# Side-chain chemistry at a nanobody interface with a DUF6922 protein

A surface crowded with carboxylates is awkward to cover, because each one gives up water on burial and needs a polar partner in return. The site studied here, on a DUF6922 domain-containing protein from Bacteroidota, mixed such groups with amides and aromatic rings along helices and loops.

Target sequence: MFWDQRYDDIDWTNGYRSIIARVIERGNQEDWEEMLHFYGRPKVVNALKNEIKYLPDYAIEDVCSYFNLRKEQLLCYNRKQLRKGHWI

Starting binder, a 120-residue nanobody (VHH): QVQLQESGGGLVQPGGSLRLSCAASGSVSSKNTMGWYRQTPGNQRELVATITSSRFTDYADSLKGRFTISRENAENTVYLQMNSLKPEDTAIYYCKYFHKLRGTRLQYYWGQGTQVTVSS

The two are predicted to dock like this:
């Protein structure tokens, strides 16, 4: 989907965190493959671990399964756990 | 529904080679990711390698150079060529298939596994 947009309308270099998060949340298989081709696995995994602050629970499960990651390695998951501890 | 059939496991001497195959059947999408994982008793399944329909590959760092993943898209089949096998490669090897639809959860299926035993 995002590959169908005009390139001059999208900042692929500086907006990569938002693009990665959107592909993970809403993209299909082709979008995931294009994301990996364009950014590479190291950049995508680093964004998941250290930079993306929010993903819905299903998207966390998806990336953990797809990239073979543990939930505890993800910034967004750790942020959710801190909020849960606040309620206990 | 996607079914996965692994084959090619068995007993092999250290230094030997095996080629594992995994054929996907049923409602297989034209775009998917398939891969291999392995498990020893008492441990979680660990990544060995994955390959997309566009042949983008990912390997566990410790296995690079000894194992090669490939696929035959027309037959929905992935292969794992395992060379220079060591006793620590002894495990059950599982095939995994994933497919992502827009706006839904990642769909994935596991195979039943095939035993690889590396022993003299």
């Amino acid at each position: 989907m995002f590959w169908d947009q005009r390139y001059d309308d999208i900042d692929w270099t500086n907006g990569y965190r938002s693009i990665i998060a959107r592909v993970i949340e809403r993209g299909n298989q082709e979008d995931w493959e294009e994301m990996l081709h364009f950014y590479g696995r190291p950049k995508v995994v680093n964004a998941l671990k250290n930079e993306i602050k929010y993903l819905p629970d299903y998207a966390i499960e998806d990336v953990c399964s797809y990239f073979n990651l543990r939930k505890e390695q993800l910034l967004c998951y750790n942020r959710k756990q801190l909020r849960k501890g606040h309620w206990i | 529904q996607v079914q996965l059939q692994e084959s090619g496991g068995g007993l092999v001497q250290p230094g030997g080679s095996l080629r594992l195959s995994c054929a996907a059947s049923g409602s297989v999408s034209s775009k998917n990711t398939m891969g291999w994982y392995r498990q020893t008793p008492g441990n979680q399944r660990e990544l060995v390698a994955t390959i997309t329909s566009s042949r983008f590959t990912d390997y566990a760092d410790s296995l690079k150079g000894r194992f090669t993943i490939s696929r035959e898209n027309a037959e929905n089949t992935v292969y794992l060529q395992m060379n220079s096998l060591k006793p620590e490669d002894t495990a059950i090897y599982y095939c995994k298939y994933f497919h992502k639809l827009r706006g839904t959860r990642l769909q994935y299926y596991w195979g039943q596994g095939t035993q690889v035993t590396v022993s003299s």

All structures and outcomes were computed by prediction rather than measured. Residues are numbered sequentially along each chain, not by an antibody scheme. Each candidate carried swaps in the template, the best binder so far, and was compared with it.

## 1. S53Y/F98G

The binder's Ser53, in CDR2, grazed target Glu33, while Phe98, in CDR3, rested on target Tyr66. The variant's predicted engagement faded sharply, and no reliable pose emerged. Losing the ring or crowding position 53 could each have been responsible.

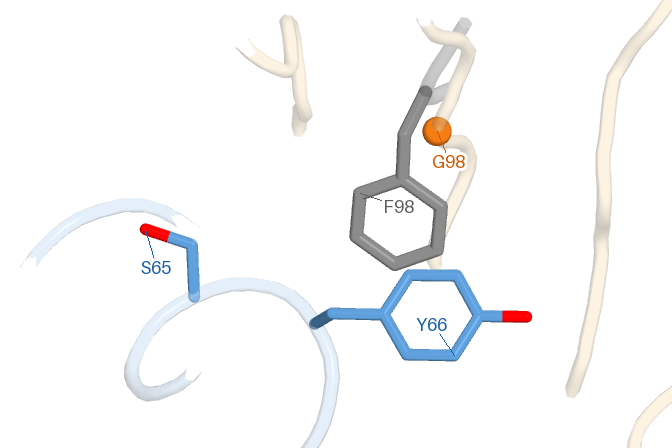
F98G near target Ser65 and Tyr66, with the old side chain in gray, the new in orange and target residues in blue. The close-ups each come from a single predicted structure, whose polar contacts are dashed; the description keeps to bonds found in a majority of the models.

## 2. L106Y/Y108S

In CDR3, Leu106 lay against target Asp62 and Tyr66, its backbone hydrogen-bonded to Asp62, and Tyr108 brushed target Ser65. All told, the variant was predicted to bind more weakly. Ser108 hydrogen-bonded to Ser65, but Tyr106 lacked the backbone bond and the Tyr66 contact. Binder Lys96 also released Ser65, and binder Arg102 released target Asp31, suggesting a disturbed loop.

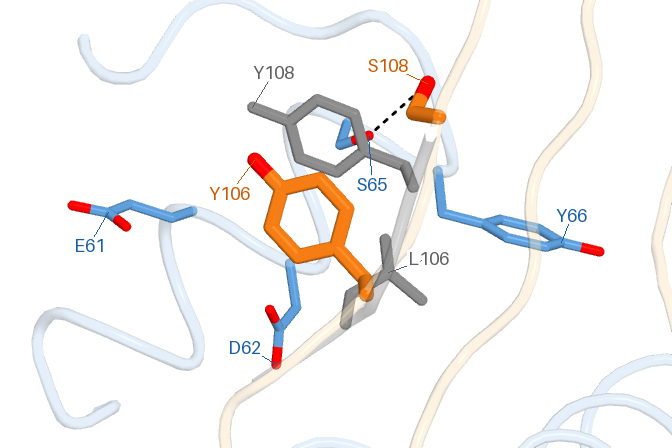
L106Y/Y108S beside target Asp62, Ser65 and Tyr66.

## 3. R102I/G103A

Arg102 of CDR3 formed a salt bridge with target Asp31, and Gly103 skimmed target Arg26. These swaps were expected to lower affinity. Ile102 found no stable partner, while Ala103 remained marginal. Either an exposed hydrophobic group or the loss of glycine's flexibility might have been costly.

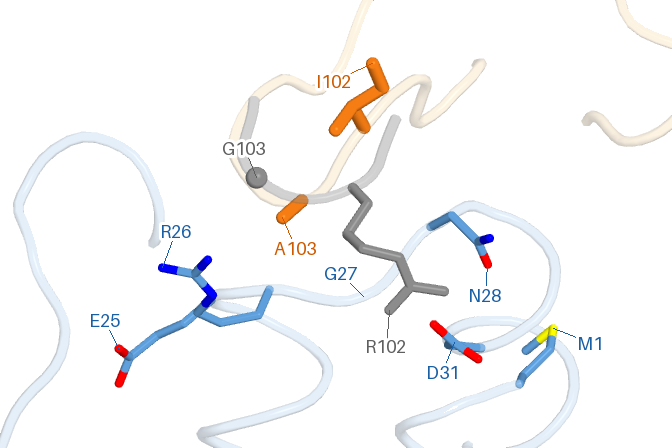
R102I/G103A near target Arg26, Asn28 and Asp31.

## 4. R102Q

Here the binder's Arg102, the partner of target Asp31, was replaced alone. Predicted engagement remained about steady. Gln102 settled against target Asn28, so the salt bridge appeared dispensable, at least with a polar replacement. The template was kept.

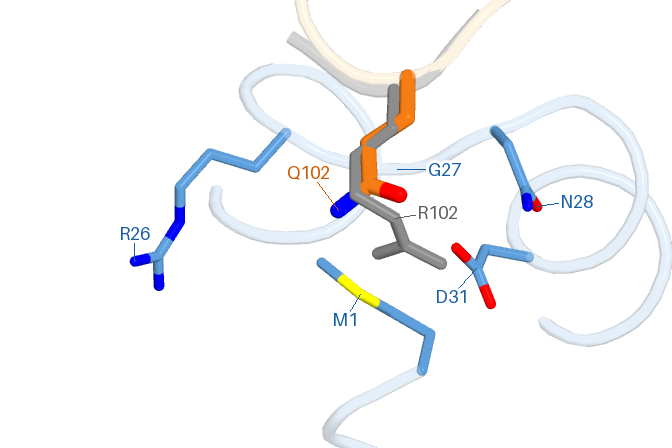
R102Q near target Asn28 and Asp31.

## 5. S54K/K100T

Ser54 of CDR2 hydrogen-bonded to target Glu33. Lys100 of CDR3 lay against target Asn28, Gln29 and Trp32, made backbone hydrogen bonds with Gln29 and paired with Asp62. Modelled binding was far weaker, with no dependable pose. Threonine lacks lysine's reach and charge, which plausibly mattered, although the bulkier Lys54 may have contributed.

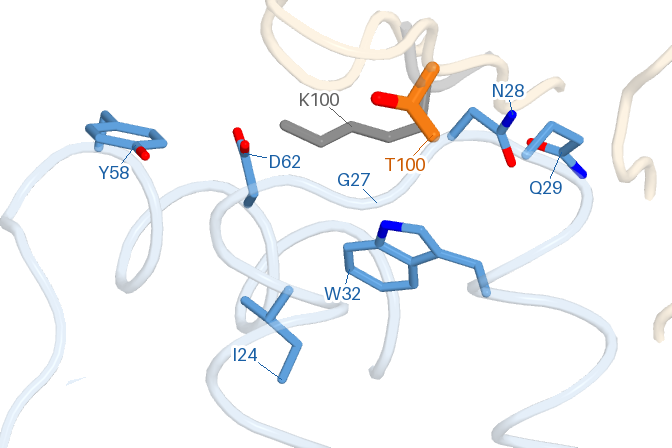
K100T among target Asn28, Gln29, Trp32 and Asp62.

## 6. F98A/R102I

This candidate replaced the binder's Phe98, on target Tyr66, and Arg102, paired with target Asp31. The swaps were expected to reduce affinity. Ala98 still touched Tyr66 and Ile102 met target Gly27 and Asn28, but binder Lys96 and Lys100 lost their bonds to target Ser65 and Asp62. The ring may have braced its neighbours, though its role was not isolated.

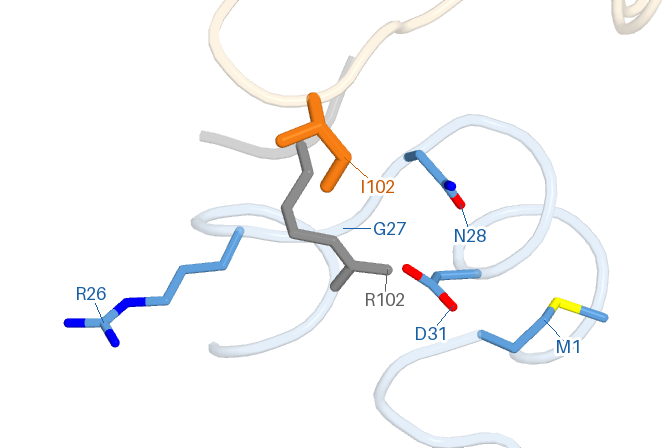
R102I near target Gly27, Asn28 and Asp31.

## 7. F56Q/R105E

Phe56 of CDR2 covered target Leu36, and Arg105 of CDR3 formed a salt bridge with target Glu61. Predicted engagement fell steeply, and the binder could not be placed with confidence. The pair removed hydrophobic cover and put an acid where it would probably face another, so either change could explain the loss.

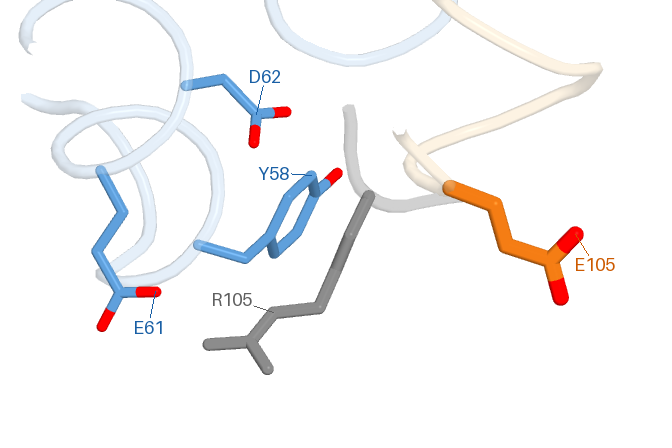
R105E, overlaid on the template's pose, near target Tyr58, Glu61 and Asp62.

## 8. F98I

The binder's Phe98, resting on target Tyr66, was now changed alone. On balance, the variant was computed to bind more weakly. Ile98 still reached Tyr66, which suggested that a branched aliphatic group was a poorer match for it than a flat ring.

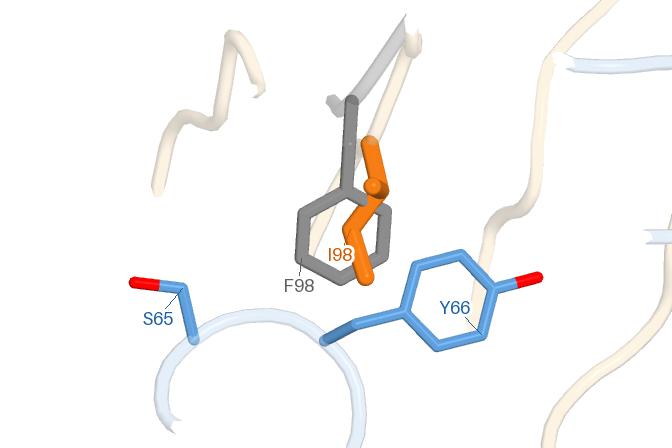
F98I beside target Ser65 and Tyr66.

## 9. K31D/S53G

Lys31 of CDR1 leaned on target Gln29, and binder Ser53 lay at the fringe of target Glu33. The swaps were expected to lower affinity. The contacts persisted and offered no explanation. An aspartate near an acidic surface, or a looser CDR2, might have been unfavourable.

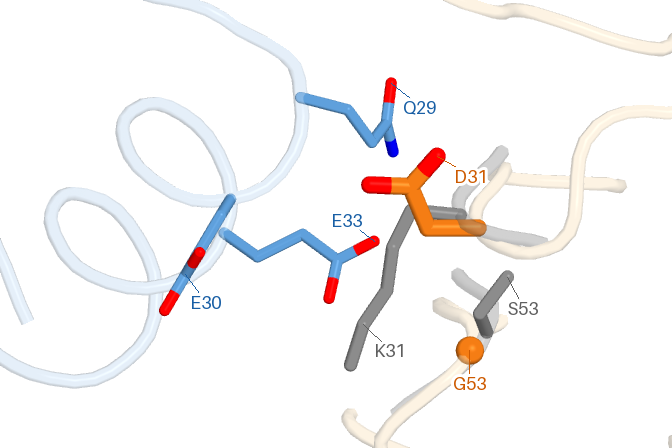
K31D/S53G near target Gln29, Glu30 and Glu33.

## 10. S53L

The binder's Ser53, only lightly touching target Glu33, was replaced by itself. Engagement was predicted to fade. Leu53 made no lasting contact, and a hydrophobic group probably had little to gain beside a carboxylate.

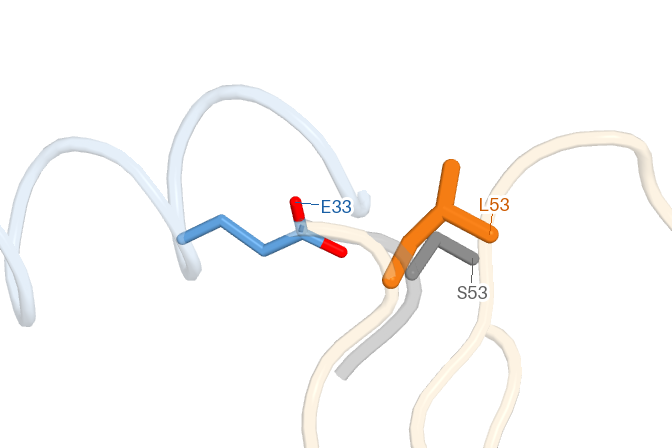
S53L near target Glu33.

## 11. L106H

Binder Leu106 contacted target Asp62 and Tyr66 and bonded to Asp62 through its backbone. Overall, the variant was modelled to bind about as well as the template, which was retained. His106 left Tyr66 but hydrogen-bonded to Asp62, while binder Phe98 reached target Trp32 and binder Thr104 reached target Tyr58. These gains may have offset the lost packing.

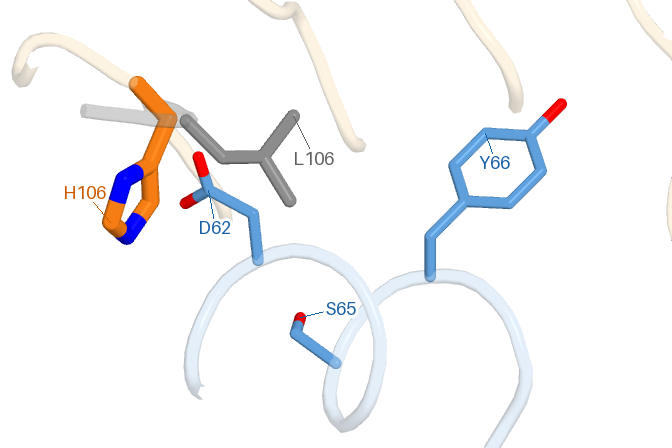
L106H beside target Asp62, Ser65 and Tyr66.

## 12. L101R

Leu101 of CDR3 made only glancing contact with target Gly27 and Asn28. The swap was expected to raise affinity, and this candidate became the template. Arg101 was equally peripheral, so contacts did not explain the gain. A charged group may have suited an exposed position near an acidic surface.

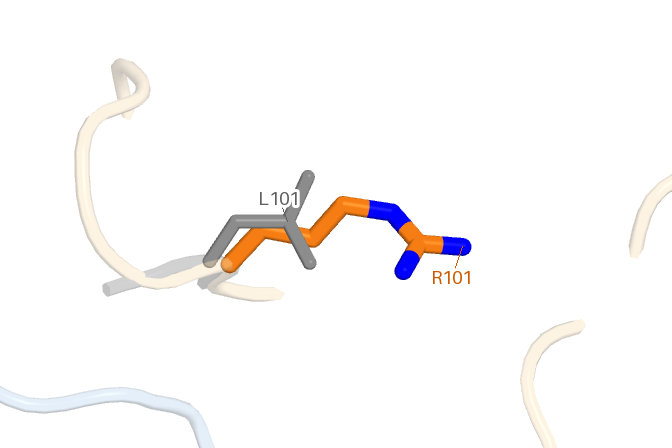
L101R, with no target residue close enough to be drawn.

## 13. F98S/L106F

In the new template, Phe98 and Leu106 both lay on target Ser65 and Tyr66, with Leu106 also holding target Asp62. Predicted engagement dropped markedly. Phe106 kept the backbone bond to Asp62 and reached target Trp32, but Ser98 scarcely met the target, and binder Thr33 no longer packed against Tyr66. A ring at 106 apparently could not substitute for one at 98.

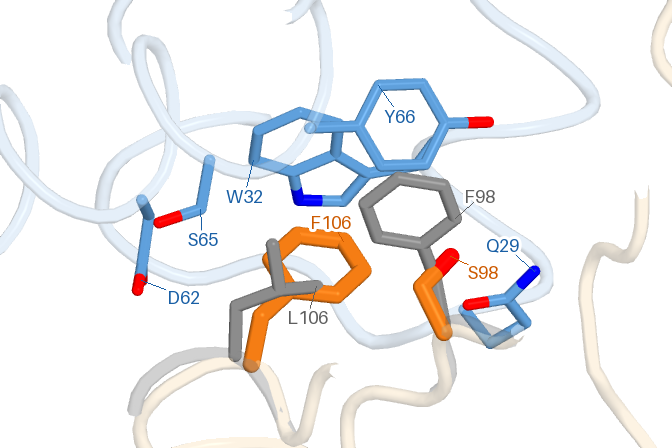
F98S/L106F among target Gln29, Trp32, Asp62, Ser65 and Tyr66.

## 14. L106D

This swap removed only the binder's Leu106 from its seat on target Asp62, Ser65 and Tyr66. The variant was predicted to bind far more weakly, and no credible pose was found. Since histidine had been tolerated, repulsion from Asp62 was a likelier cause than polarity itself.

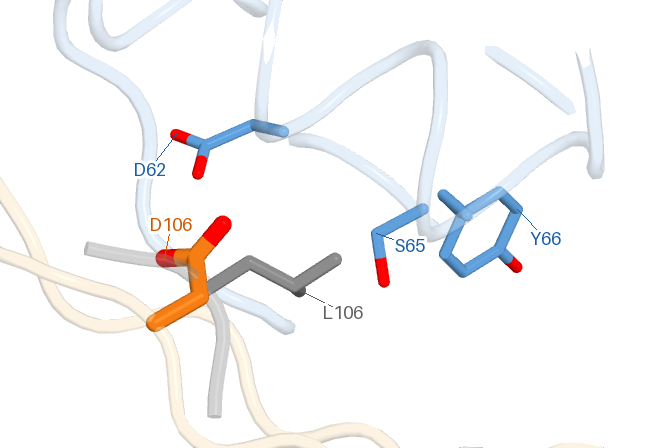
L106D near target Asp62, Ser65 and Tyr66.

## 15. N32T/K100R

Asn32 of CDR1 grazed target Gln29 and Glu33, while binder Lys100 bridged to target Asp62 and lay on Asn28 and Trp32. The swaps were expected to weaken affinity. Thr32 stayed marginal. Arg100 kept the packing and the backbone bonds to Gln29, but abandoned Asp62 for the backbone of target Ile24 and Glu25. Binder Arg102 also lost a bond to the backbone of target Arg26. Charge alone may not have sufficed at 100, although Thr32 could have shared the blame.

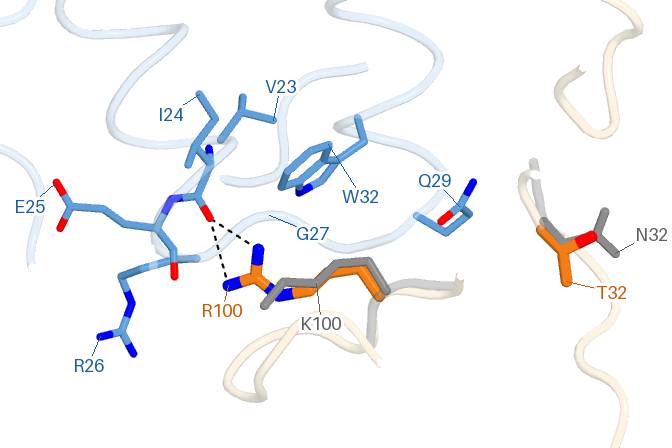
N32T/K100R near target Ile24, Glu25, Gln29 and Trp32.

## 16. T104S/Y108R

In CDR3, Thr104 skimmed target Asp62 and Tyr108 rested on target Ser65. Predicted engagement intensified, and both swaps entered the template. Ser104 remained peripheral, whereas Arg108 both packed against and hydrogen-bonded to Ser65. Framework Leu47 gained contact with target Asn68, while binder Lys96 lost a bond to the Ser65 backbone. The new hydrogen bond may have helped, but neither swap was tested alone.

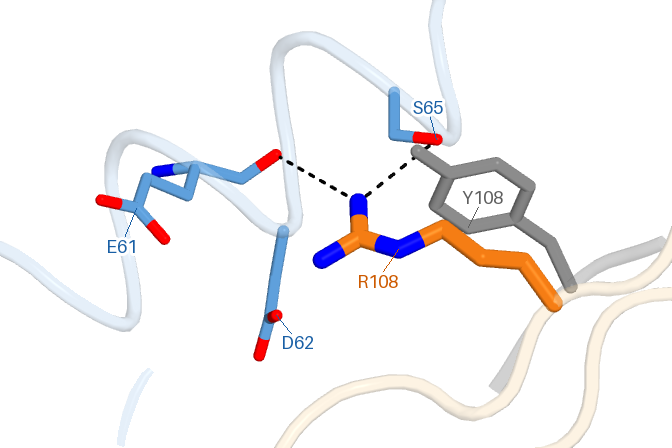
Y108R near target Glu61, Asp62 and Ser65.

## 17. R108E

The binder's new Arg108, bonded to target Ser65, had its charge reversed. All told, modelled binding was essentially unchanged, and arginine stayed. Glu108 still hydrogen-bonded to Ser65, implying that positive charge was not essential here.

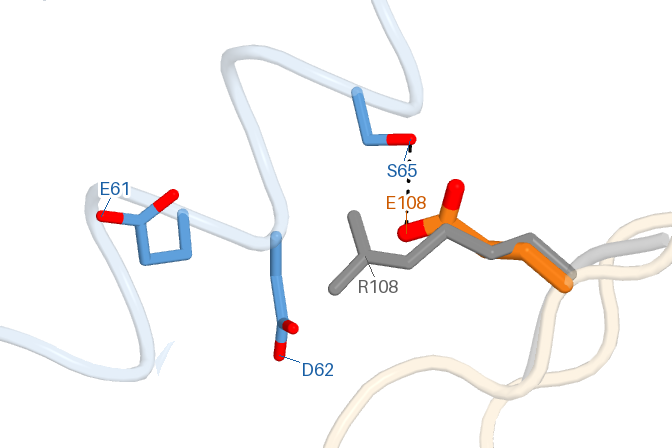
R108E near target Glu61, Asp62 and Ser65.

## 18. F56Y

Phe56 of CDR2 now lay across target Leu36 and His37. The swap was expected to raise affinity and was adopted. Tyr56 kept both contacts, extended to target Gly40 and Arg41, and hydrogen-bonded to the Arg41 backbone, although binder Arg105 slipped off target Tyr58. The added hydroxyl probably anchored the ring without sacrificing its packing.

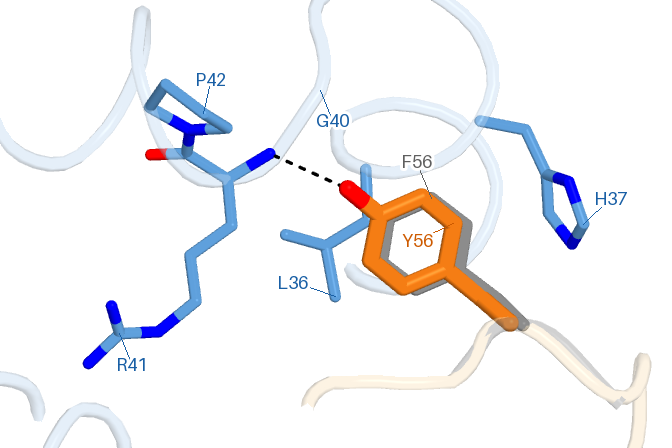
F56Y against target Leu36, His37, Gly40 and Arg41.

## What the target asked of a binder

The best design carried F56Y/L101R/T104S/Y108R. It was predicted to bind far better than the starting nanobody, with a confidently modelled interface.

Final sequence: QVQLQESGGGLVQPGGSLRLSCAASGSVSSKNTMGWYRQTPGNQRELVATITSSRYTDYADSLKGRFTISRENAENTVYLQMNSLKPEDTAIYYCKYFHKRRGSRLQRYWGQGTQVTVSS

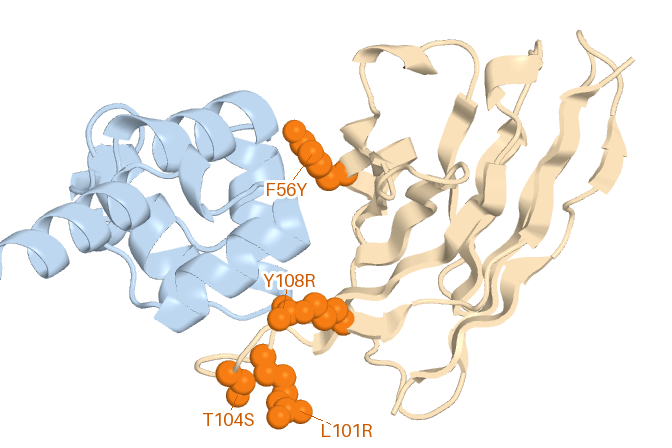
The final complex, with the target in pale blue, the binder in pale orange and the changed side chains as orange spheres.

The predictions favoured a CDR3 with phenylalanine at 98 against target Tyr66, lysine at 100 spanning target Trp32 and Asp62, and leucine or histidine at 106 beside Asp62. In CDR2 they favoured tyrosine at 56, combining packing with a backbone hydrogen bond, and serine at 53 near target Glu33. Binder Ser54 bonded to Glu33 and Arg105 paired with target Glu61, but like Lys100, neither was varied alone. Binder Thr33 and Asp58, never varied, held target Gln29 and Tyr66, and Arg41, respectively.

The periphery was more forgiving: arginine improved on leucine at binder position 101, glutamine served at 102, and either charge was accepted at 108. The predictions argued against an acid at 106, leucine at 53 and removal of the ring at 98, and, less directly, against an acid at 105 or isoleucine at 102.